Researcher: A lone tryptophan sits in a loop at this site on a bacterial superoxide dismutase, alongside helices rich in aromatic residues.

The target is: MEKPIEEILANLEVLPEQIRGAVRNNGGGFYNHNLYFEIMGPNAGGEPAGELAEKIKEAFGSFDAFKEEFSKAAATRFGSGWAWLVVNKDGKLKVTSTANQDNPLMPGATSCGCSQGTPILGIDVWEHAYYLNYQNRRPDYISAFFNVINWDEVSKKYEATK

The starting minibinder is: MTEPERVAYEFMKRAIKALEERDLEAFKKTGEDNLEYFGKDETLRSLYYNPFSWIFYSDDDPDDEGYFDRKLKQIRNQLEHFEKMVQ

Predicted starting complex, target first:
């Protein structure tokens, strides 16, 4: 393994064109779902603590305001994709969404370059992740996700960006 | 391990066997059964189905030469993460 997957995904344009699409989809899917697994847990939920909680309050006004903005990004993602809490290059917390298996490491994947950066929390809103029987239960799925977030792991990922 | 964790683990082992046998229909059936088992409870779905769903429901071409080996690599990696999570 010669380079971290994060570096590869942040620099897709340097790859040979014939493999770029496959690396984007498979590498993005690999990265996104590893993160997703890492930030969830069966005895989790609640709220962040410590510096992450302070930074969320600073960026969004409150934890509840953050939840509302994150939930809105997840609920309004057109088509399949992801919603994210991101630490951008300036060290600021942003909420964004990406299509398909794109993530905020990838140039041009977020609506604004200000939201490009290192994701520390993500929710998978692909149709297969929430679509069970035509009910479009995305809001219930998003609400349930907050009960399984392992905020200690999210905090560790935040600290690793420093 | 809790009962849901044990069941999730068995689904992943079943999927691995199907992929090792290059049995596309068994692999897809495993994904459908996983969703059916966990899908009624949004918390269980979030923990034990969603992280694996991309492996079962990707846009990858099953006729591509590397399909099964790629899926095996993906699911074995996810299983390692799952094992860490349940400890």
């Amino acid at each position: 393994m010669e380079k971290p997957i994060e570096e590869i995904l942040a620099n897709l344009e340097v790859l040979p064109e014939q493999i770029r699409g496959a690396v984007r989809n498979n590498g993005g899917g690999f990265y996104n779902h590893n993160l997703y697994f890492e930030i969830m847990g069966p005895n989790a939920g609640g709220e962040p603590a410590g510096e992450l909680a302070e930074k969320i309050k600073e960026a969004f006004g409150s934890f509840d305001a953050f939840k509302e903005e994150f939930s809105k990004a997840a609920a309004t993602r057109f088509g399949s994709g992801w919603a994210w809490l991101v630490v951008n290059k300036d060290g600021k917390l942003k909420v964004t969404s990406t299509a398909n298996q794109d993530n905020p490491l990838m140039p041009g994947a977020t609506s604004c370059g200000c939201s490009q950066g290192t994701p520390i929390l993500g929710i998978d809103v692909w149709e297969h992740a929430y679509y069970l029987n035509y009910q479009n239960r995305r809001p219930d799925y998003i609400s349930a996700f907050f009960n399984v977030i392992n905020w200690d792991e999210v905090s560790k990922k935040y600290e690793a960006t420093k | 391990m809790t009962e849901p964790e044990r069941v999730a683990y068995e689904f992943m082992k079943r999927a691995i066997k199907a992929l090792e046998e290059r049995d596309l229909e068994a692999f897809k059936k495993t994904g459908e059964d996983n969703l059916e088992y966990f899908g009624k409870d949004e918390t269980l779905r979030s923990l034990y189905y969603n992280p694996f769903s991309w492996i079962f429901y990707s846009d990858d071409d099953p006729d591509d030469e590397g399909y099964f080996d790629r899926k095996l690599k993906q699911i074995r990696n996810q299983l390692e993460h799952f094992e860490k999570m349940v400890q």

Modeller: All structures and outcomes here are computed, not measured. The starting binder has no reliable pose on the target.

Researcher: Is Y49G/N50S/W54Y/M85K in the binder an upgrade?

Modeller: No, a predicted downgrade. The mutant also lacks a reliable pose, so contacts cannot explain it.

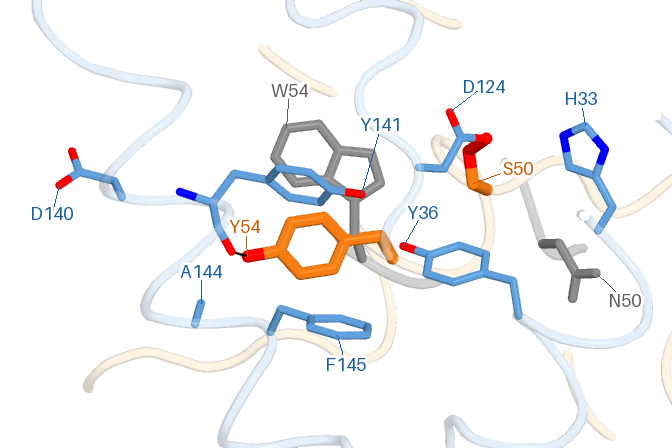
W54Y and N50S near target H33 and Y141, with the old binder laid onto the new pose (old side chains gray, new orange, target blue). Each close-up shows one of several predicted models, with close polar atoms joined by dashes; the description keeps to bonds found in a majority of the models.

Researcher: True or false: L35E/N50S weakens binding.

Modeller: False, predicted binding strengthens, and a pose emerges. Binder E35 rests against target L132, while S50 contacts target A129 and Y141 and hydrogen-bonds to the A129 backbone. Neither substitution earns sole credit. This becomes the running best.

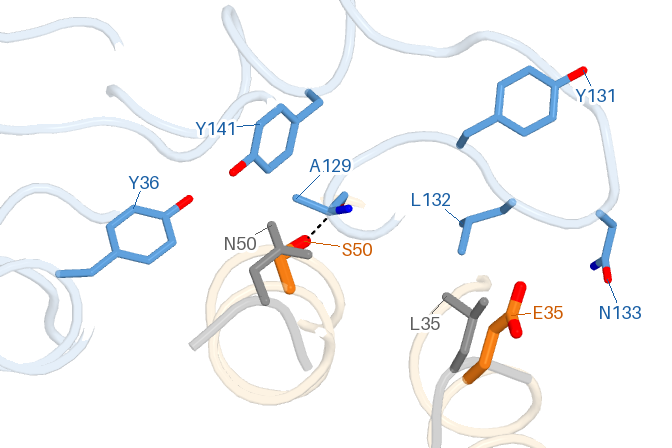
N50S and L35E with target A129, L132 and Y141.

Researcher: How would you categorise E42P/R45I/S46V/S53E?

Modeller: Affinity-enhancing, in the prediction. Binder E42 and R45 sat near like charges, target D140 and R137. Now P42 meets target Y134 and D140, and I45 meets Y134 and Y141. Position 46 moves from target V148 to Y141, A144 and F145. Relieving repulsion and covering nonpolar surface probably outweigh the costs at binder E53, which touches target W126 but loses a hydrogen bond to the H128 backbone and approaches acidic D124. Binder S50 and W54 gain hydrogen bonds to target Y141 and H33. All four substitutions carry forward.

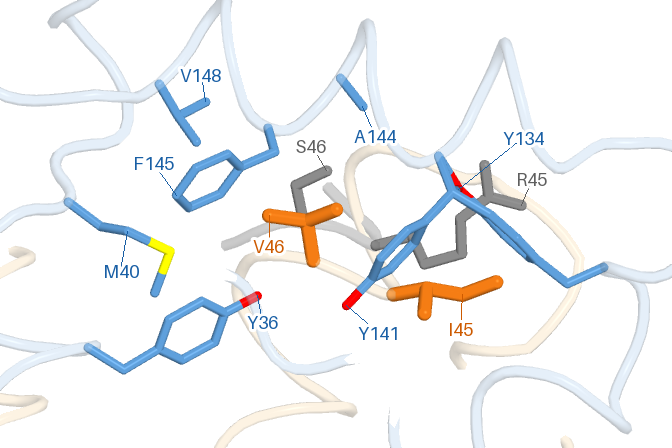
S46V and R45I with target Y134, Y141, A144 and F145.

Researcher: True or false: K73Y/E80K binds less tightly than the running best.

Modeller: False; predicted binding is roughly equal. Binder Y73 reaches target F30, where lysine made no lasting contact, but binder Y49 loses its hydrogen bond to target H128. Position 80 stays uninvolved. Neither substitution is kept.

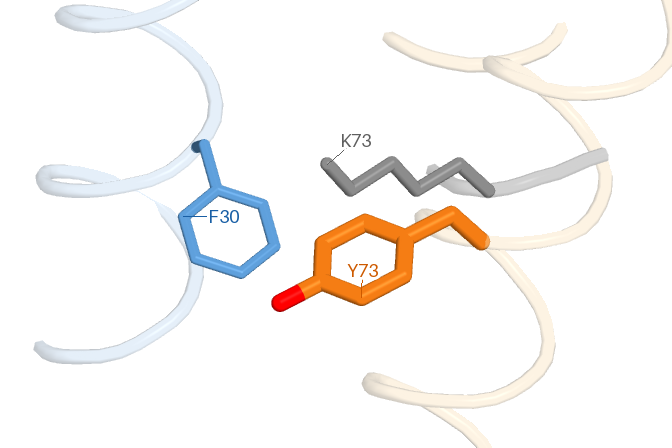
K73Y beside target F30.

Researcher: Is G39E/K73Y/H81K an upgrade?

Modeller: No, more of a predicted sidegrade, so the running best stands. Binder K81 keeps the histidine's contacts with target N34 and F37 and adds a salt bridge to E38. Binder Y73 again meets target F30, E39 makes no lasting contact, and Y49 again loses its hydrogen bond.

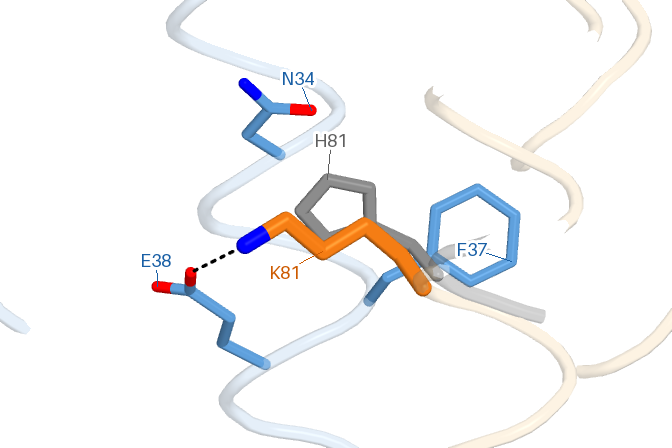
H81K with target N34, F37 and E38.

Researcher: True or false: G39E/Y49R/H81K makes a weaker binder.

Modeller: False, it is predicted to be stronger, and becomes the running best. Binder K81 again pairs with acidic target E38, and E39 grazes target Y134. Binder R49 only brushes target H128, A129 and Y130, giving up the tyrosine's hydrogen bond. Comparison with the previous mutant suggests Y49R matters, though its contacts do not show why.

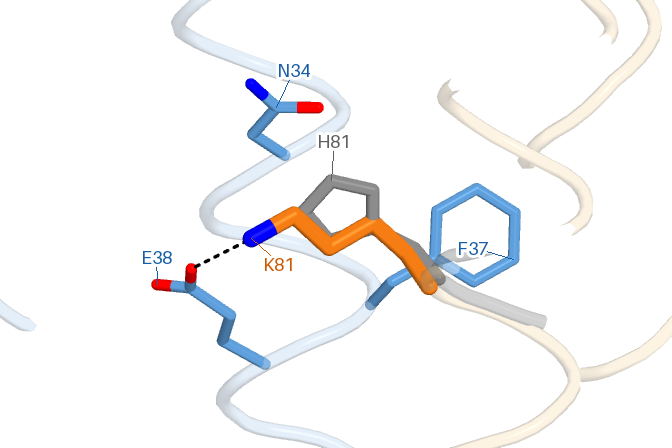
H81K with target N34, F37 and E38.

Researcher: Which category fits K73Y/E83K?

Modeller: Affinity-enhancing, as modelled, and both carry forward. In helix 4, binder Y73 brings its ring against target F30, while position 83 remains out of contact. Binder E53 regains contact with target W126, and Q74 hydrogen-bonds to target N26. Earlier mutants containing K73Y were neutral, so any benefit from it seems to depend on context.

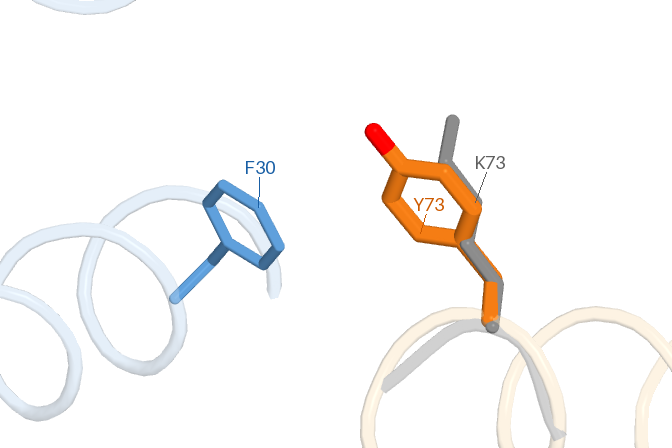
K73Y beside target F30.

Researcher: True or false: S58D/N77S binds less tightly than the running best.

Modeller: True, by prediction, so it is dropped. Binder S77 still touches target F30 but lacks the asparagine's hydrogen bond to target N34, perhaps being too short. Binder D58 merely grazes target N26, and Q74 loses its bond there.

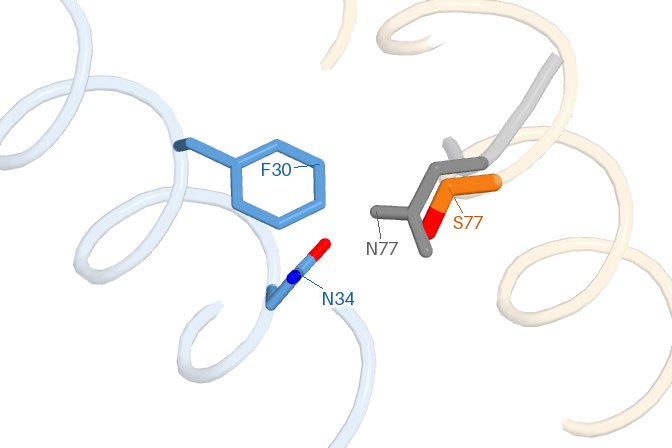
N77S with target F30 and N34.

Researcher: Is E5Q/Q78L an upgrade?

Modeller: No, a predicted downgrade. Binder position 5 skims target P42 either way. Binder Q78 lay against target F37; leucine touches H33 too, while binder W54 loses its hydrogen bond to that histidine. A branched, nonpolar side chain may fit poorly here.

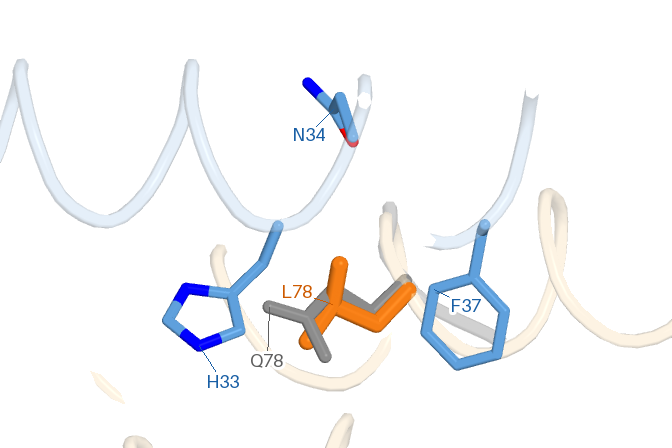
Q78L with target H33, N34 and F37.

Researcher: True or false: R6K/I55L/Q78L weakens binding.

Modeller: True, predicted binding is much weaker. Binder positions 6 and 55 have no lasting target contact before or after. Binder L78 extends to target H33 and N34, and the hydrogen bonds from binder W54 and Q74 disappear.

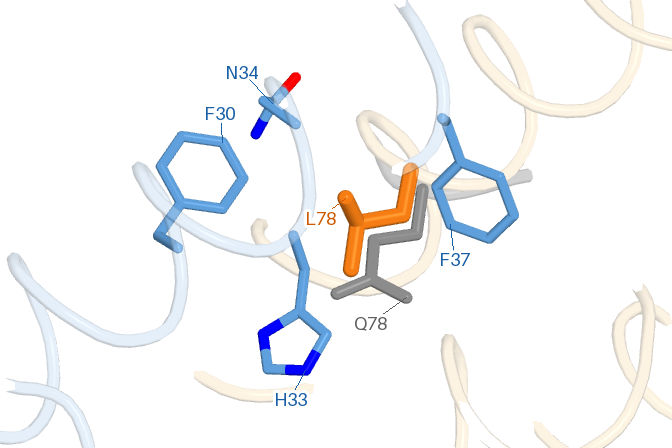
Q78L with target F30, H33, N34 and F37.

Researcher: How would you categorise I55L/S58D/Q78L?

Modeller: Strongly affinity-reducing, in the prediction. Binder L55 stays uninvolved, D58 brushes target N26, and L78 again meets target H33, N34 and F37. The same hydrogen bonds vanish, so extra contact evidently need not mean a better fit.

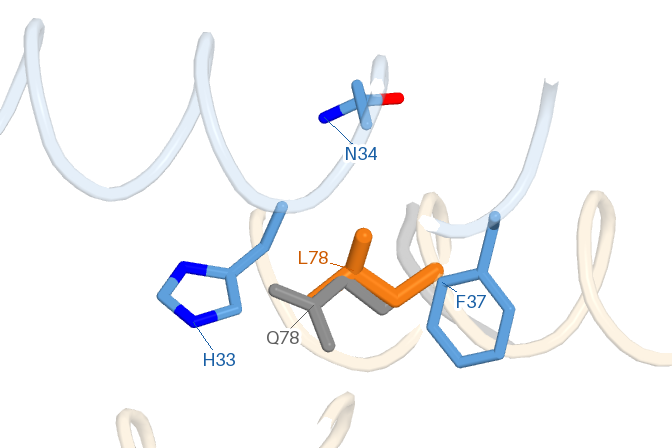
Q78L with target H33, N34 and F37.

Researcher: True or false: E65P/Q78L binds less tightly than the running best.

Modeller: True, far less tightly as modelled. Binder loop position 65 makes no contact either way, L78 touches target H33 and F37, and E53 leaves target W126. Binder W54 keeps its hydrogen bond, so losing that bond cannot explain every Q78L result.

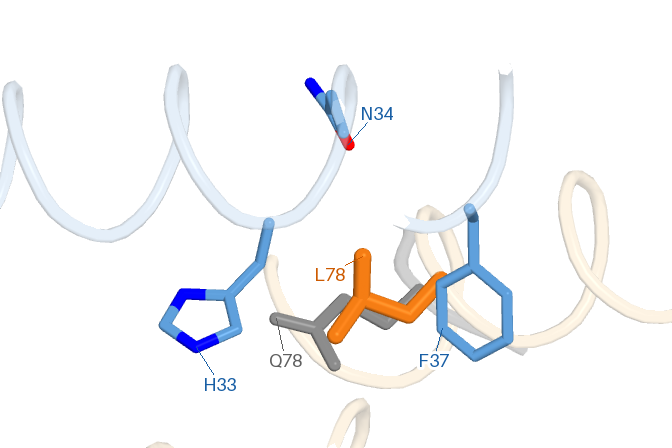
Q78L with target H33, N34 and F37.

Researcher: Is E35A/L47K/N77V/V86I an upgrade?

Modeller: No, a predicted downgrade. Binder L47 covered target M40, P42 and V148; lysine retains only V148, and its charge probably suits that nonpolar patch poorly. Binder V77 keeps target F30 but cannot offer a side-chain hydrogen bond to N34. Binder positions 35 and 86 lose their faint contacts.

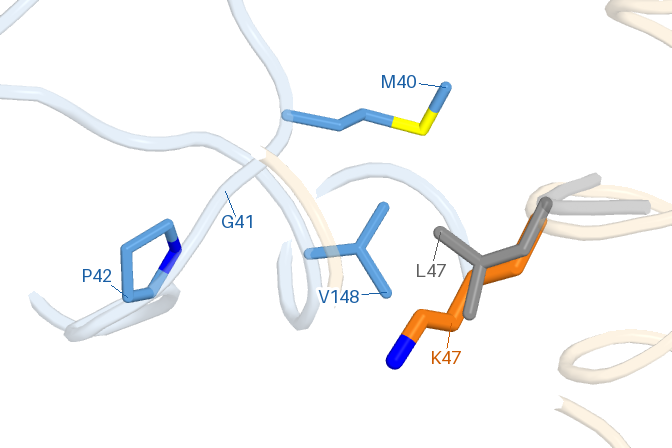
L47K with target M40, P42 and V148.

Researcher: True or false: K17R/L44S makes a weaker binder.

Modeller: True, it is predicted to be weaker. Neither position holds a target contact before or after, and binder D60 even gains a hydrogen bond to target N26. The contacts leave this unexplained.

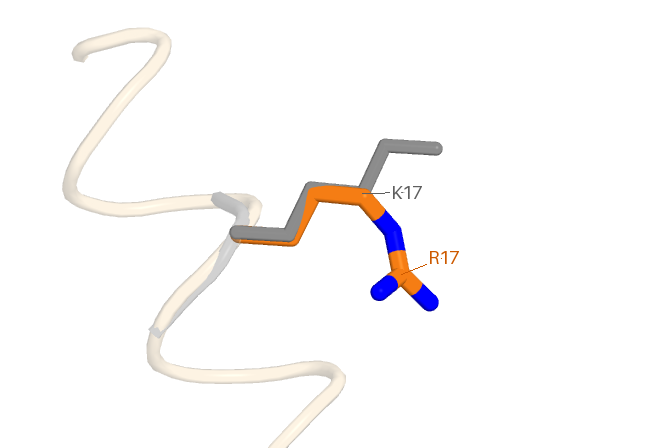
K17R, with no target residue close enough to draw.

Researcher: Which category fits S50K/Q78L?

Modeller: Affinity-reducing, by a large predicted margin. Binder K50 trades the serine's hydrogen bond to target Y141 for one to the W126 backbone, and lies against target D124 and Y141. Binder L78 again spreads across target H33, N34 and F37. Since every Q78L mutant so far loses ground, the lysine's share is unclear.

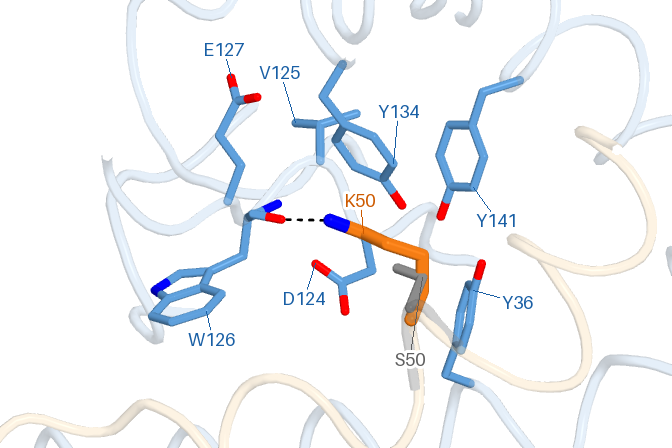
S50K with target D124, W126 and Y141.

Researcher: True or false: V46K/D60S/N77K binds less tightly than the running best.

Modeller: True, far less tightly by prediction, with no reliable pose left. Binder V46 sat against target Y141, A144 and F145, N77 bonded to target N34, and D60 brushed target N25 and N26. Long, charged lysines plausibly disrupt the first two sites, but the substitutions cannot be separated.

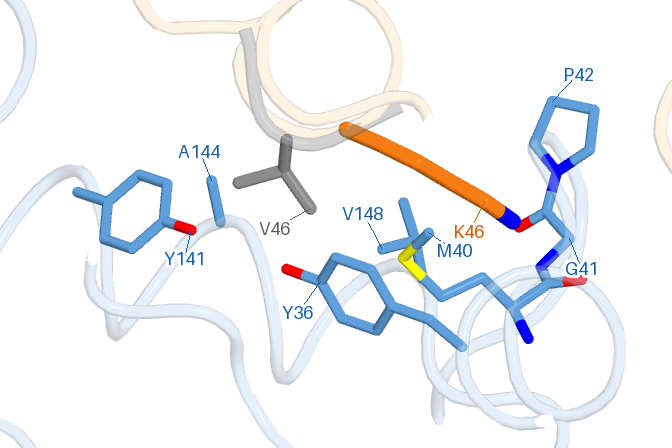
V46K laid onto the earlier design's pose, near target Y141, A144 and V148.

Researcher: Which design is best overall?

Modeller: The one combining L35E/N50S, E42P/R45I/S46V/S53E, G39E/Y49R/H81K and K73Y/E83K. Its predicted binding is far better than the start's, with a confidently modelled interface.

Its sequence is: MTEPERVAYEFMKRAIKALEERDLEAFKKTGEDNEEYFEKDPTLIVLYRSPFEWIFYSDDDPDDEGYFDRKLYQIRNQLEKFKKMVQ

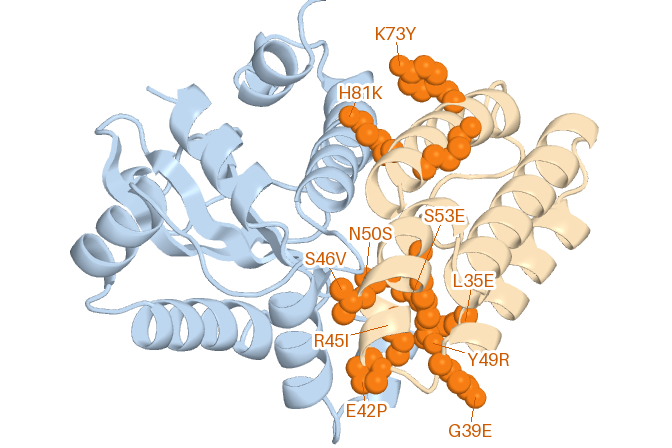
The final complex, target pale blue and binder pale orange, with side chains that differ from the start as orange spheres.

Researcher: What does this target want from a binder?

Modeller: The predictions favor nonpolar packing by helices 3 and 4, supported by well-placed polar groups. In helix 3, that means uncharged P42 by target D140, aliphatic I45, V46 and L47 over the target patch around Y141, F145 and M40, and small S50 bonding to target Y141. Binder W54 spans target G29, F30 and H33, bonding to the histidine, while binder E53 and Y57 meet target W126.

Target F37 is central, surrounded by binder P51, F52, Q78, K81, F82 and M85. Helix 4 also offers aromatic Y73 to target F30, the amides of Q74 and N77 to target N26 and N34, and positive K81 to target E38.

Although no substitution is tested alone, the predictions argue against leucine at binder position 78, replacing N77, lysine at 46, 47 or 50, and like charges facing target D140 or R137.